Side-chain swaps in a minibinder against a NUDIX hydrolase

The target was a NUDIX hydrolase from Rhodobacterales.

Target sequence: MRPDPEHDDPSHAEGAAPSRSQYGALCWRKKGKHVEVLLITSRDTGRWLVPKGWPIDGLGGAGSAAREAFEEAGVEGEIAEQPLGYYSYVKARARQGKSREDLPCVVAVYPMRVGKLLDRYPERGERRRKWFTAAKAAAKVAEPELRQILAGCEAVLLSGHPADADRAPAAKA

Starting minibinder: EEEDERLFRRLLSIMELIVEMHFGEPPNERTREFIRRVTREYIEELRKHDLSPEETYHLVSQALFREVVEYVDRLRREAQ

A model of the two together, with the target as the first chain:
Amino acid sequence: MRPDPEHDDPSHAEGAAPSRSQYGALCWRKKGKHVEVLLITSRDTGRWLVPKGWPIDGLGGAGSAAREAFEEAGVEGEIAEQPLGYYSYVKARARQGKSREDLPCVVAVYPMRVGKLLDRYPERGERRRKWFTAAKAAAKVAEPELRQILAGCEAVLLSGHPADADRAPAAKA
Amino acid sequence: EEEDERLFRRLLSIMELIVEMHFGEPPNERTREFIRRVTREYIEELRKHDLSPEETYHLVSQALFREVVEYVDRLRREAQ
Repeated sequence: MRPDPEHDDPSHAEGAAPSRSQYGALCWRKKGKHVEVLLITSRDTGRWLVPKGWPIDGLGGAGSAAREAFEEAGVEGEIAEQPLGYYSYVKARARQGKSREDLPCVVAVYPMRVGKLLDRYPERGERRRKWFTAAKAAAKVAEPELRQILAGCEAVLLSGHPADADRAPAAKA
Repeated sequence: EEEDERLFRRLLSIMELIVEMHFGEPPNERTREFIRRVTREYIEELRKHDLSPEETYHLVSQALFREVVEYVDRLRREAQ
């Protein structure tokens, strides 16, 4: 639903298996002593998700996730280079529905602290976007591993903040 | 039995992707052997508890992620 033209180009993927890796952004903000997470709805089913998409040439995983956060949710901010975790899902593909080998897609989820929530952005009006507490966000999504990432994210996001980064080891030889 | 084999293949598939996504390259053969061994051990252990294949898949995948990442991190440190 948000295919990158390069990602969908048959001439670039000729003879190669379709990608099963995606990169998503857990867009968050501080609210007092807690965090809130921004979720969006999918275009086709209206289910609550994090912004996510296929790898974008020239961007790493975090960069791809940040681009999707901008395009799908109007988020600008700071994305971490390390993911919080991964979740899998089986993408509905064929009309047959009985793919002999329905291998899952895996989404790496990167925390992204929202700096700006834009009013105008590429997919404005095509998806809803809404802030939830971490617990409510976990209740809204379908994938069990994504629920776990969301349910546990507050403690990680608050402890992984600059205070922990200030304790990073010194440069090595 | 055949259910276990489908479950095993599915779990291996996601762990190979996760290693590639996390470290930037696919797992080497030592890492693949580690993933196979630990995945079978978890499946066998959880099957003792009469869980559905879906429940087993999700519990095993959650347990594997940290172990596999820590294993690969250790191998990379040893190679330095």

All structures and binding effects described here were predicted by computation, and none was measured.

The first mutant, p.His22Met, ranked far lower than the starting design, which served as the reference, or best design so far. In binder helix 1, His22 had packed against target Pro83 and Tyr86 and hydrogen-bonded to Tyr86. Methionine kept only the Tyr86 packing, and the binder shifted, losing the salt bridge from its Arg9 to target Glu101. The polar histidine ring probably helped hold the binder in position.

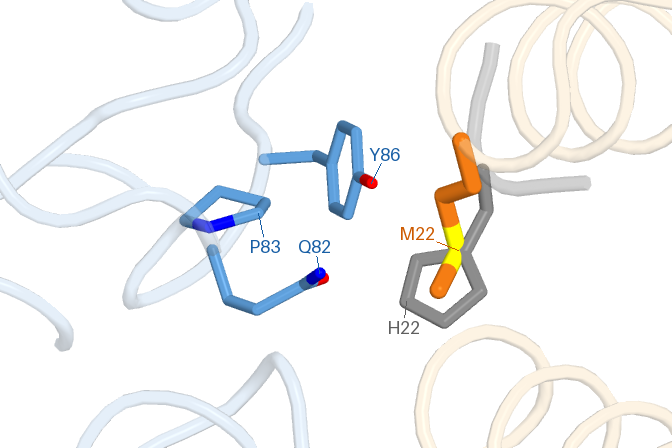
The p.His22Met swap near target Pro83 and Tyr86, with the old side chain gray, the new one orange and target residues blue. Dashes in these pictures mark polar contacts in a single prediction; only those that persist from model to model count as bonds in the text.

With p.Leu17Asn + p.Phe65Leu, predicted affinity was far lower. Leu17, in binder helix 1, had rested on target Arg20 and Val106; asparagine kept Val106 but hydrogen-bonded to target Ser19 and Ser21 in a shifted pose. In helix 3, leucine still reached target Tyr86, as Phe65 had. The new hydrogen bonds apparently did not make up for the disturbed packing, though neither swap could be blamed alone.

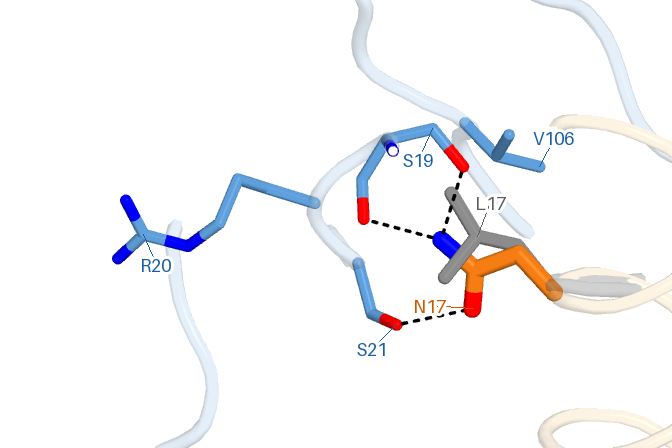
The p.Leu17Asn swap near target Ser19, Arg20, Ser21 and Val106, with the old binder laid onto the new pose.

The swap p.Ile14His was predicted to be severely damaging. Ile14, in binder helix 1, had packed against target Pro104 and Val106, and the mutant could not be placed reliably. A polar ring probably suited this nonpolar patch poorly.

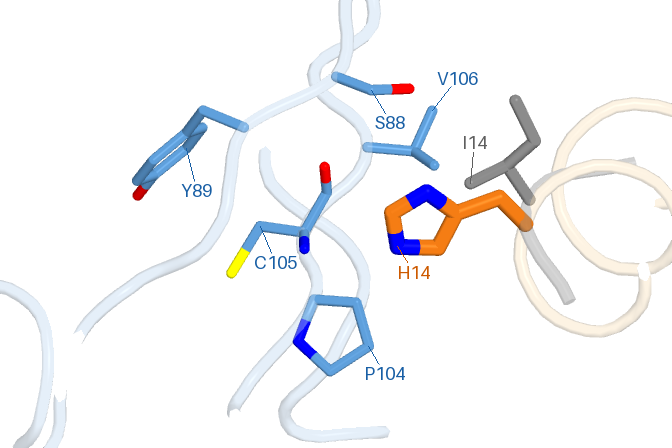
The p.Ile14His swap near target Ser88, Pro104 and Val106.

For p.Ser13Ala + p.His22Glu, the modelled interaction got much weaker. Alanine in binder helix 1 lacked the hydroxyl with which Ser13 had hydrogen-bonded to target Arg20, while glutamate replaced the ring beside target Pro83 and Tyr86 with a negative charge. No dependable pose emerged, and either swap could have been responsible.

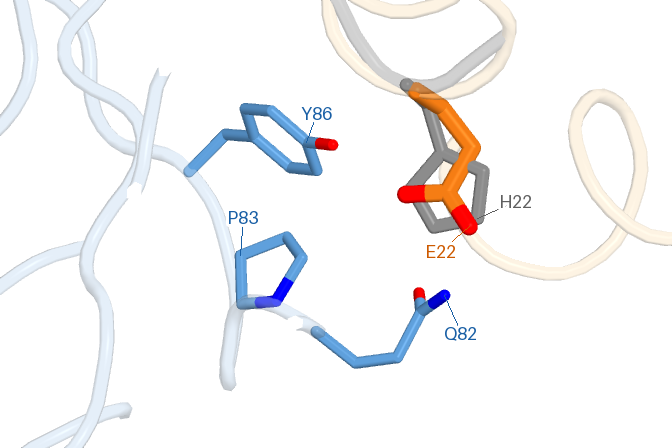
The p.His22Glu swap near target Pro83 and Tyr86, with the mutant laid onto the reference pose.

The pair p.Arg10Pro + p.Ile18Thr, both in binder helix 1, ranked lower. Arg10 had only grazed target Val90 and Pro104, and proline made no lasting contact. Ile18 had bridged target Tyr86 and Val106, whereas threonine reached only Tyr86. The pose moved, separating binder His58 from target Glu145. Lost nonpolar surface and proline's tendency to disrupt helices were both plausible causes.

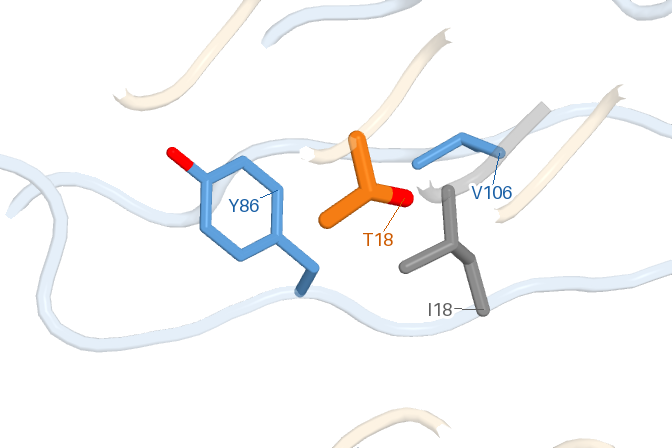
The p.Ile18Thr swap near target Tyr86 and Val106.

Together, p.Met21Lys + p.Tyr57Met were predicted to weaken binding greatly, and left the pose uncertain. Met21, in binder helix 1, had nestled among the target's strands, touching Ser21, Tyr23, Tyr86, Val106, Val107 and Ala108. A charge would probably be costly there, but the mutant also lacked the hydrogen bond from Tyr57, in binder helix 3, to target Ser88.

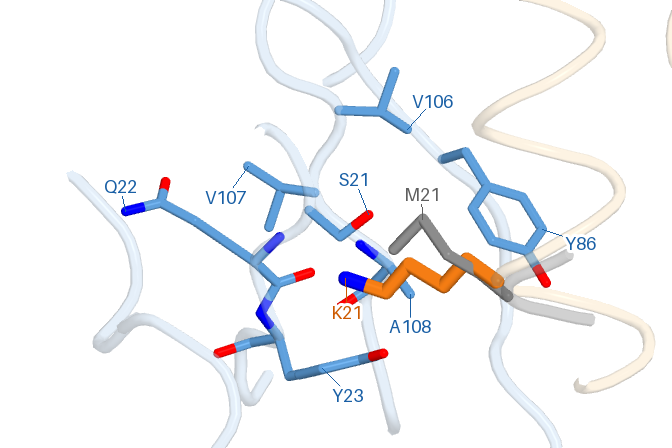
The p.Met21Lys swap near target Ser21, Tyr23, Tyr86 and Val106, with the mutant laid onto the reference pose.

On its own, p.Tyr57Ala lowered predicted affinity. Alanine made no steady contact in place of the hydrogen bond to target Ser88, although binder Ile14 now packed against that serine. The tyrosine's reach and hydroxyl therefore seemed useful, though the binder still docked without them.

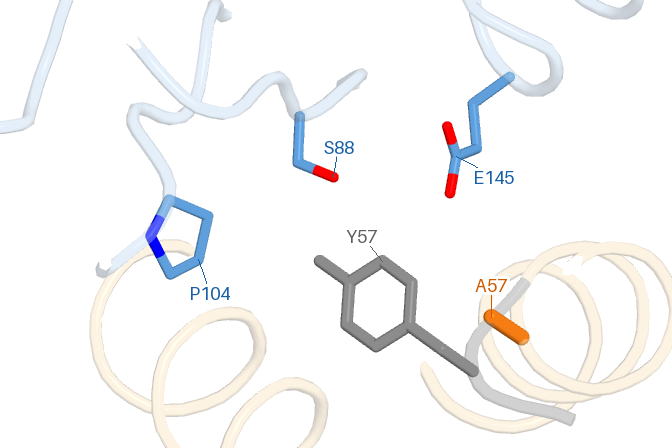
The p.Tyr57Ala swap near target Ser88, Pro104 and Glu145.

The mutant p.Leu17Tyr + p.Phe65Glu ranked far lower and had no trustworthy pose. Tyrosine may have crowded the spot where binder Leu17 met target Arg20 and Val106, while glutamate put a charge where binder Phe65 had leaned on target Tyr86. The two effects could not be separated.

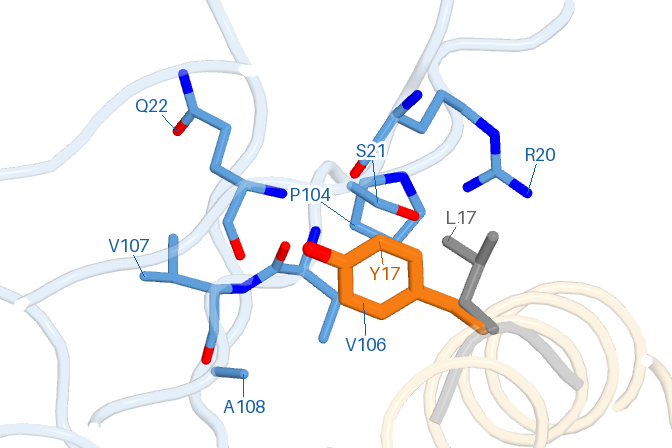
The p.Leu17Tyr swap near target Arg20, Ser21 and Val106, with the mutant laid onto the reference pose.

Combining p.Met21Phe + p.His22Ser made the modelled interaction much weaker, with no reliable placement. Rigid phenylalanine may not have fitted where flexible methionine lay between target Tyr23 and Val106. Serine, meanwhile, was probably too short to reproduce the histidine's contacts with target Tyr86.

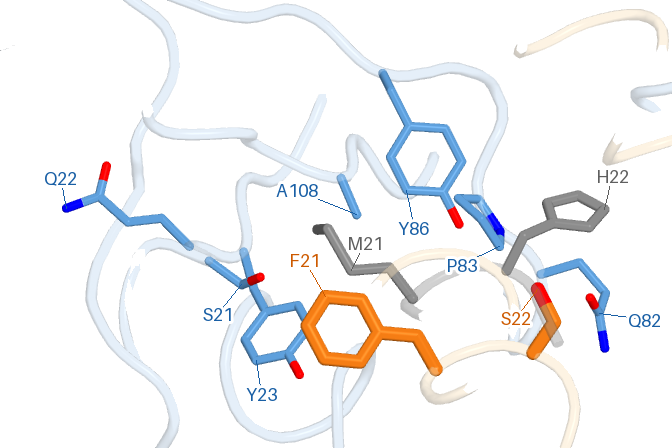
The p.Met21Phe + p.His22Ser swaps near target Tyr23, Pro83, Tyr86 and Ala108.

The conservative swap p.Leu17Val was predicted to weaken binding. Valine still touched target Arg20 and Val106, but binder Arg9 lost its salt bridge to target Glu101. The local contacts did not explain the drop, although a shorter side chain may have filled the space less well.

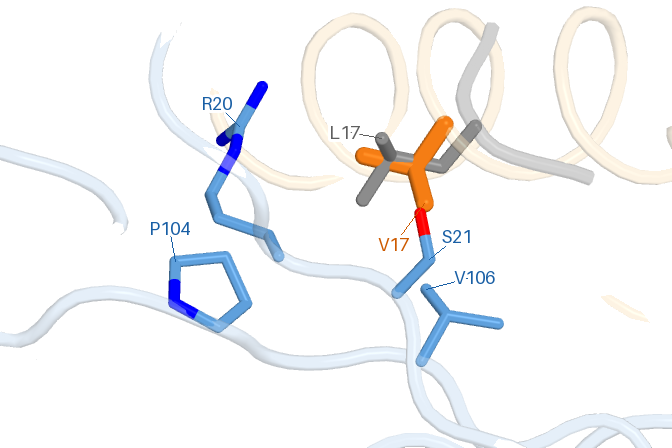
The p.Leu17Val swap near target Arg20 and Val106.

Predicted affinity fell steeply with p.Ser13Asn + p.His58Tyr. Binder Ser13 had hydrogen-bonded to target Arg20, while His58, in helix 3, had packed against Pro144 and Glu145 of a target helix and hydrogen-bonded to Glu145. Both replacements were larger and might have upset that geometry, but the pose was too uncertain to tell.

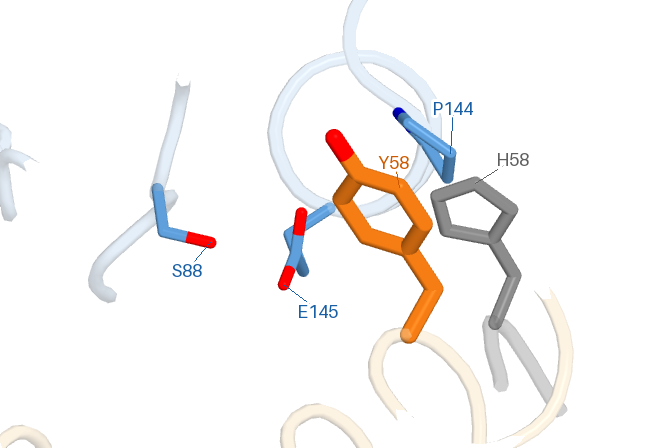
The p.His58Tyr swap near target Pro144 and Glu145.

The pair p.Ile14Val + p.Val38Ala ranked higher and became the reference, so both swaps were carried forward. Val14 kept isoleucine's contacts with target Pro104 and Val106 and added Ser88, while binder Met21 lost touch with target Tyr86. Position 38, in binder helix 2, had no steady target contact before or after. A smaller nonpolar residue at 14 may have let the helix settle better, but an indirect contribution from Ala38 remained possible.

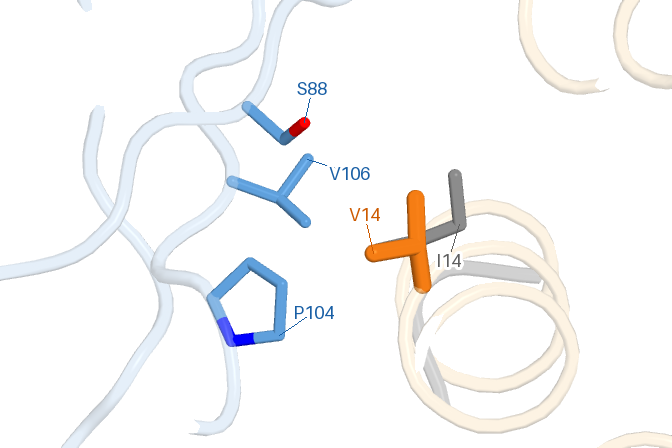
The p.Ile14Val swap near target Ser88, Pro104 and Val106.

Against this new reference, p.Tyr57Lys + p.Phe65Ala was predicted to be damaging. Lysine gave up the hydrogen bond to target Ser88 and only brushed Glu145, despite their opposite charges. Alanine no longer reached target Tyr86. Binder Gln62 gained a hydrogen bond to the Tyr86 backbone, but binder His58 lost its bond to Glu145 and Val14 left Ser88. Removing both aromatic rings probably loosened helix 3.

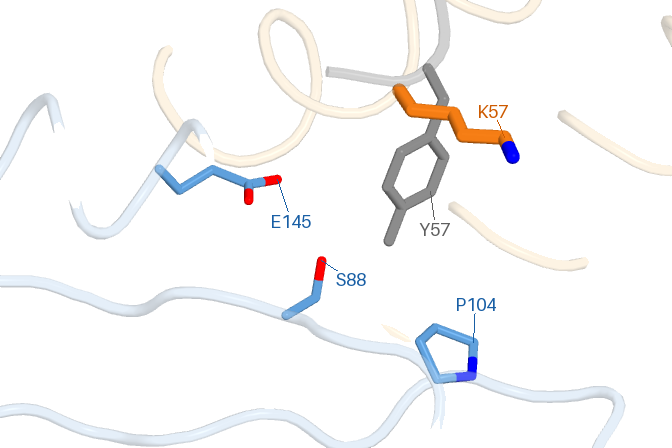
The p.Tyr57Lys swap near target Ser88 and Glu145.

With p.His22Met + p.Tyr57Phe, the modelled interaction got weaker. Methionine again packed on target Tyr86 without hydrogen-bonding, and phenylalanine, lacking tyrosine's hydroxyl, merely skimmed target Ser88 and Pro104. Binder Met21 regained Tyr86, while Gln62 left target Glu145. The result suggested that nonpolar bulk could not replace the lost hydrogen bonds, without showing which mattered more.

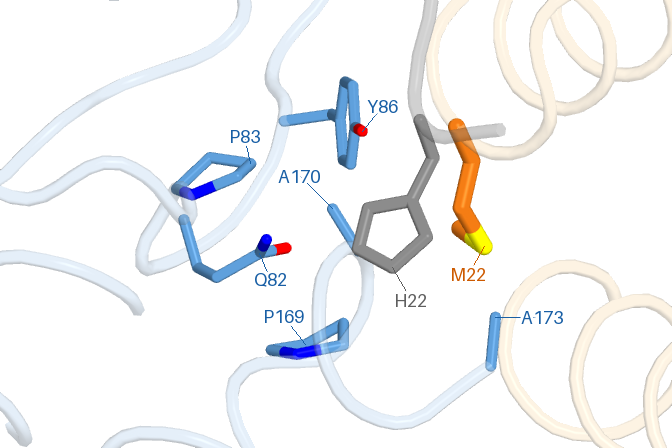
The p.His22Met swap near target Gln82, Pro83 and Tyr86.

The mutant p.Arg9Lys + p.Met21Gly ranked far lower and could not be docked with confidence. Arg9, in binder helix 1, had no steady target contact in this reference, and lysine preserved its charge. Glycine was the likelier cause, since it removed the side chain lying against target Ser21, Tyr23, Val106 and Ala108 and also tends to destabilize helices.

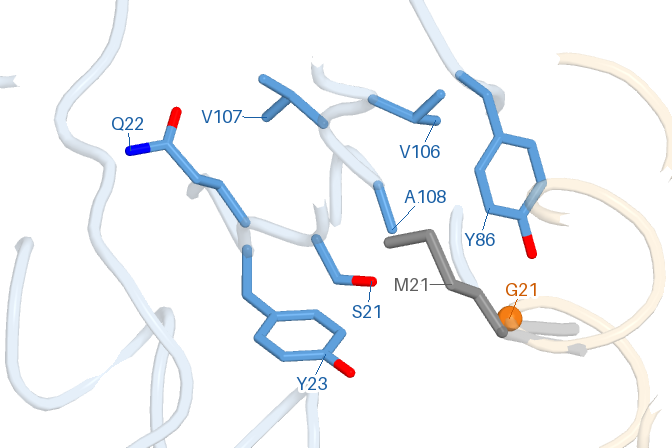
The p.Met21Gly swap near target Ser21, Tyr23, Val106 and Ala108, with the mutant laid onto the reference pose.

The swaps p.Leu17Arg + p.His58Asn were predicted to weaken binding sharply. Arginine kept target Val106 but left Arg20, hydrogen-bonding to Ser21 and the Ser19 backbone as the pose shifted. Asparagine retained target Pro144 but lost Glu145. As in the earlier Asn17 mutant, new polar contacts accompanied a displaced binder, though again a second swap clouded the cause.

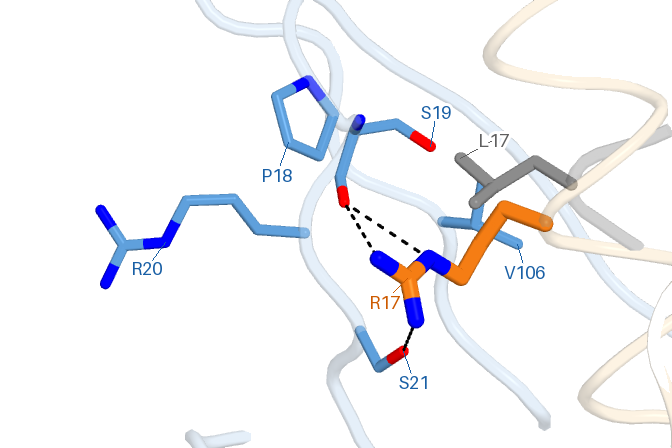
The p.Leu17Arg swap near target Ser19, Arg20, Ser21 and Val106.

For p.Ile18Trp, predicted affinity was much lower, and no convincing pose was found. Binder Ile18 had fitted against target Tyr86 and Val106, where tryptophan's large double ring probably had too little room.

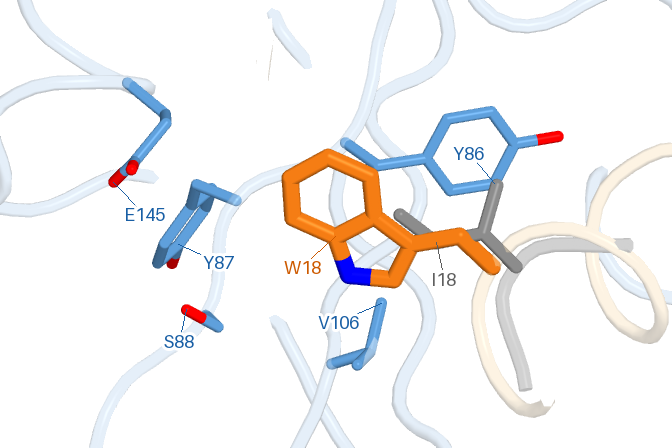
The p.Ile18Trp swap near target Tyr86 and Val106, with the mutant laid onto the reference pose.

The swap p.Ser61Phe was predicted to strengthen binding and was kept in the reference. Ser61, in binder helix 3, had hydrogen-bonded to target Glu145 at the start but by now scarcely reached it. Phenylalanine packed against both target Tyr87 and Glu145, probably filling unused space. Binder Gln62 traded its Glu145 contact for a hydrogen bond to target Gln148, and binder Ser13 gained packing on target Leu103.

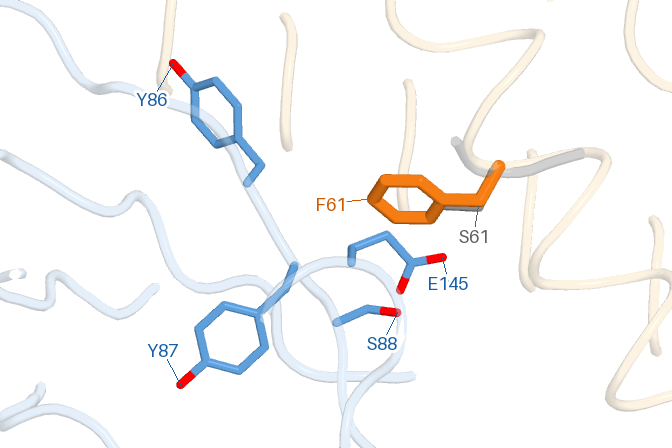
The p.Ser61Phe swap near target Tyr87 and Glu145.

The best design overall thus carried p.Ile14Val + p.Val38Ala + p.Ser61Phe. It ranked far higher than the starting design, and its interface was predicted with confidence.

Final minibinder: EEEDERLFRRLLSVMELIVEMHFGEPPNERTREFIRRATREYIEELRKHDLSPEETYHLVFQALFREVVEYVDRLRREAQ

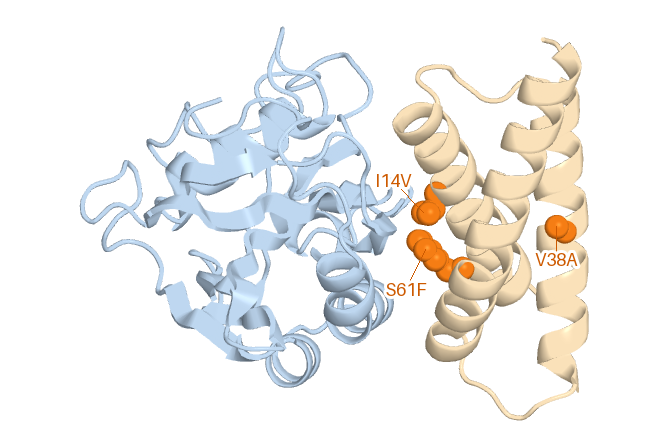
The whole final complex, with the target pale blue, the binder pale orange and side chains that differ from the start as orange spheres.

Taken together, the predictions favored closely fitting nonpolar side chains on binder helix 1, around target Val106 and Tyr86: valine at 14, leucine at 17, isoleucine at 18 and methionine at 21. Beside these they favored histidine at 22, which both packed against and hydrogen-bonded to Tyr86. On helix 3, the preferred set was Tyr57 bonding to target Ser88, His58 bonding to Glu145, Phe61 against Tyr87 and Phe65 against Tyr86. The evidence for Met21, His58 and Phe65 came only from paired swaps.

The predictions argued against polar, charged or oversized residues in the nonpolar core, against shortening Leu17 or Met21, and against giving up the hydrogen bonds at 22, 57 and 58. Extra bulk was favored only at 61, where a small side chain had been making little contact with the target.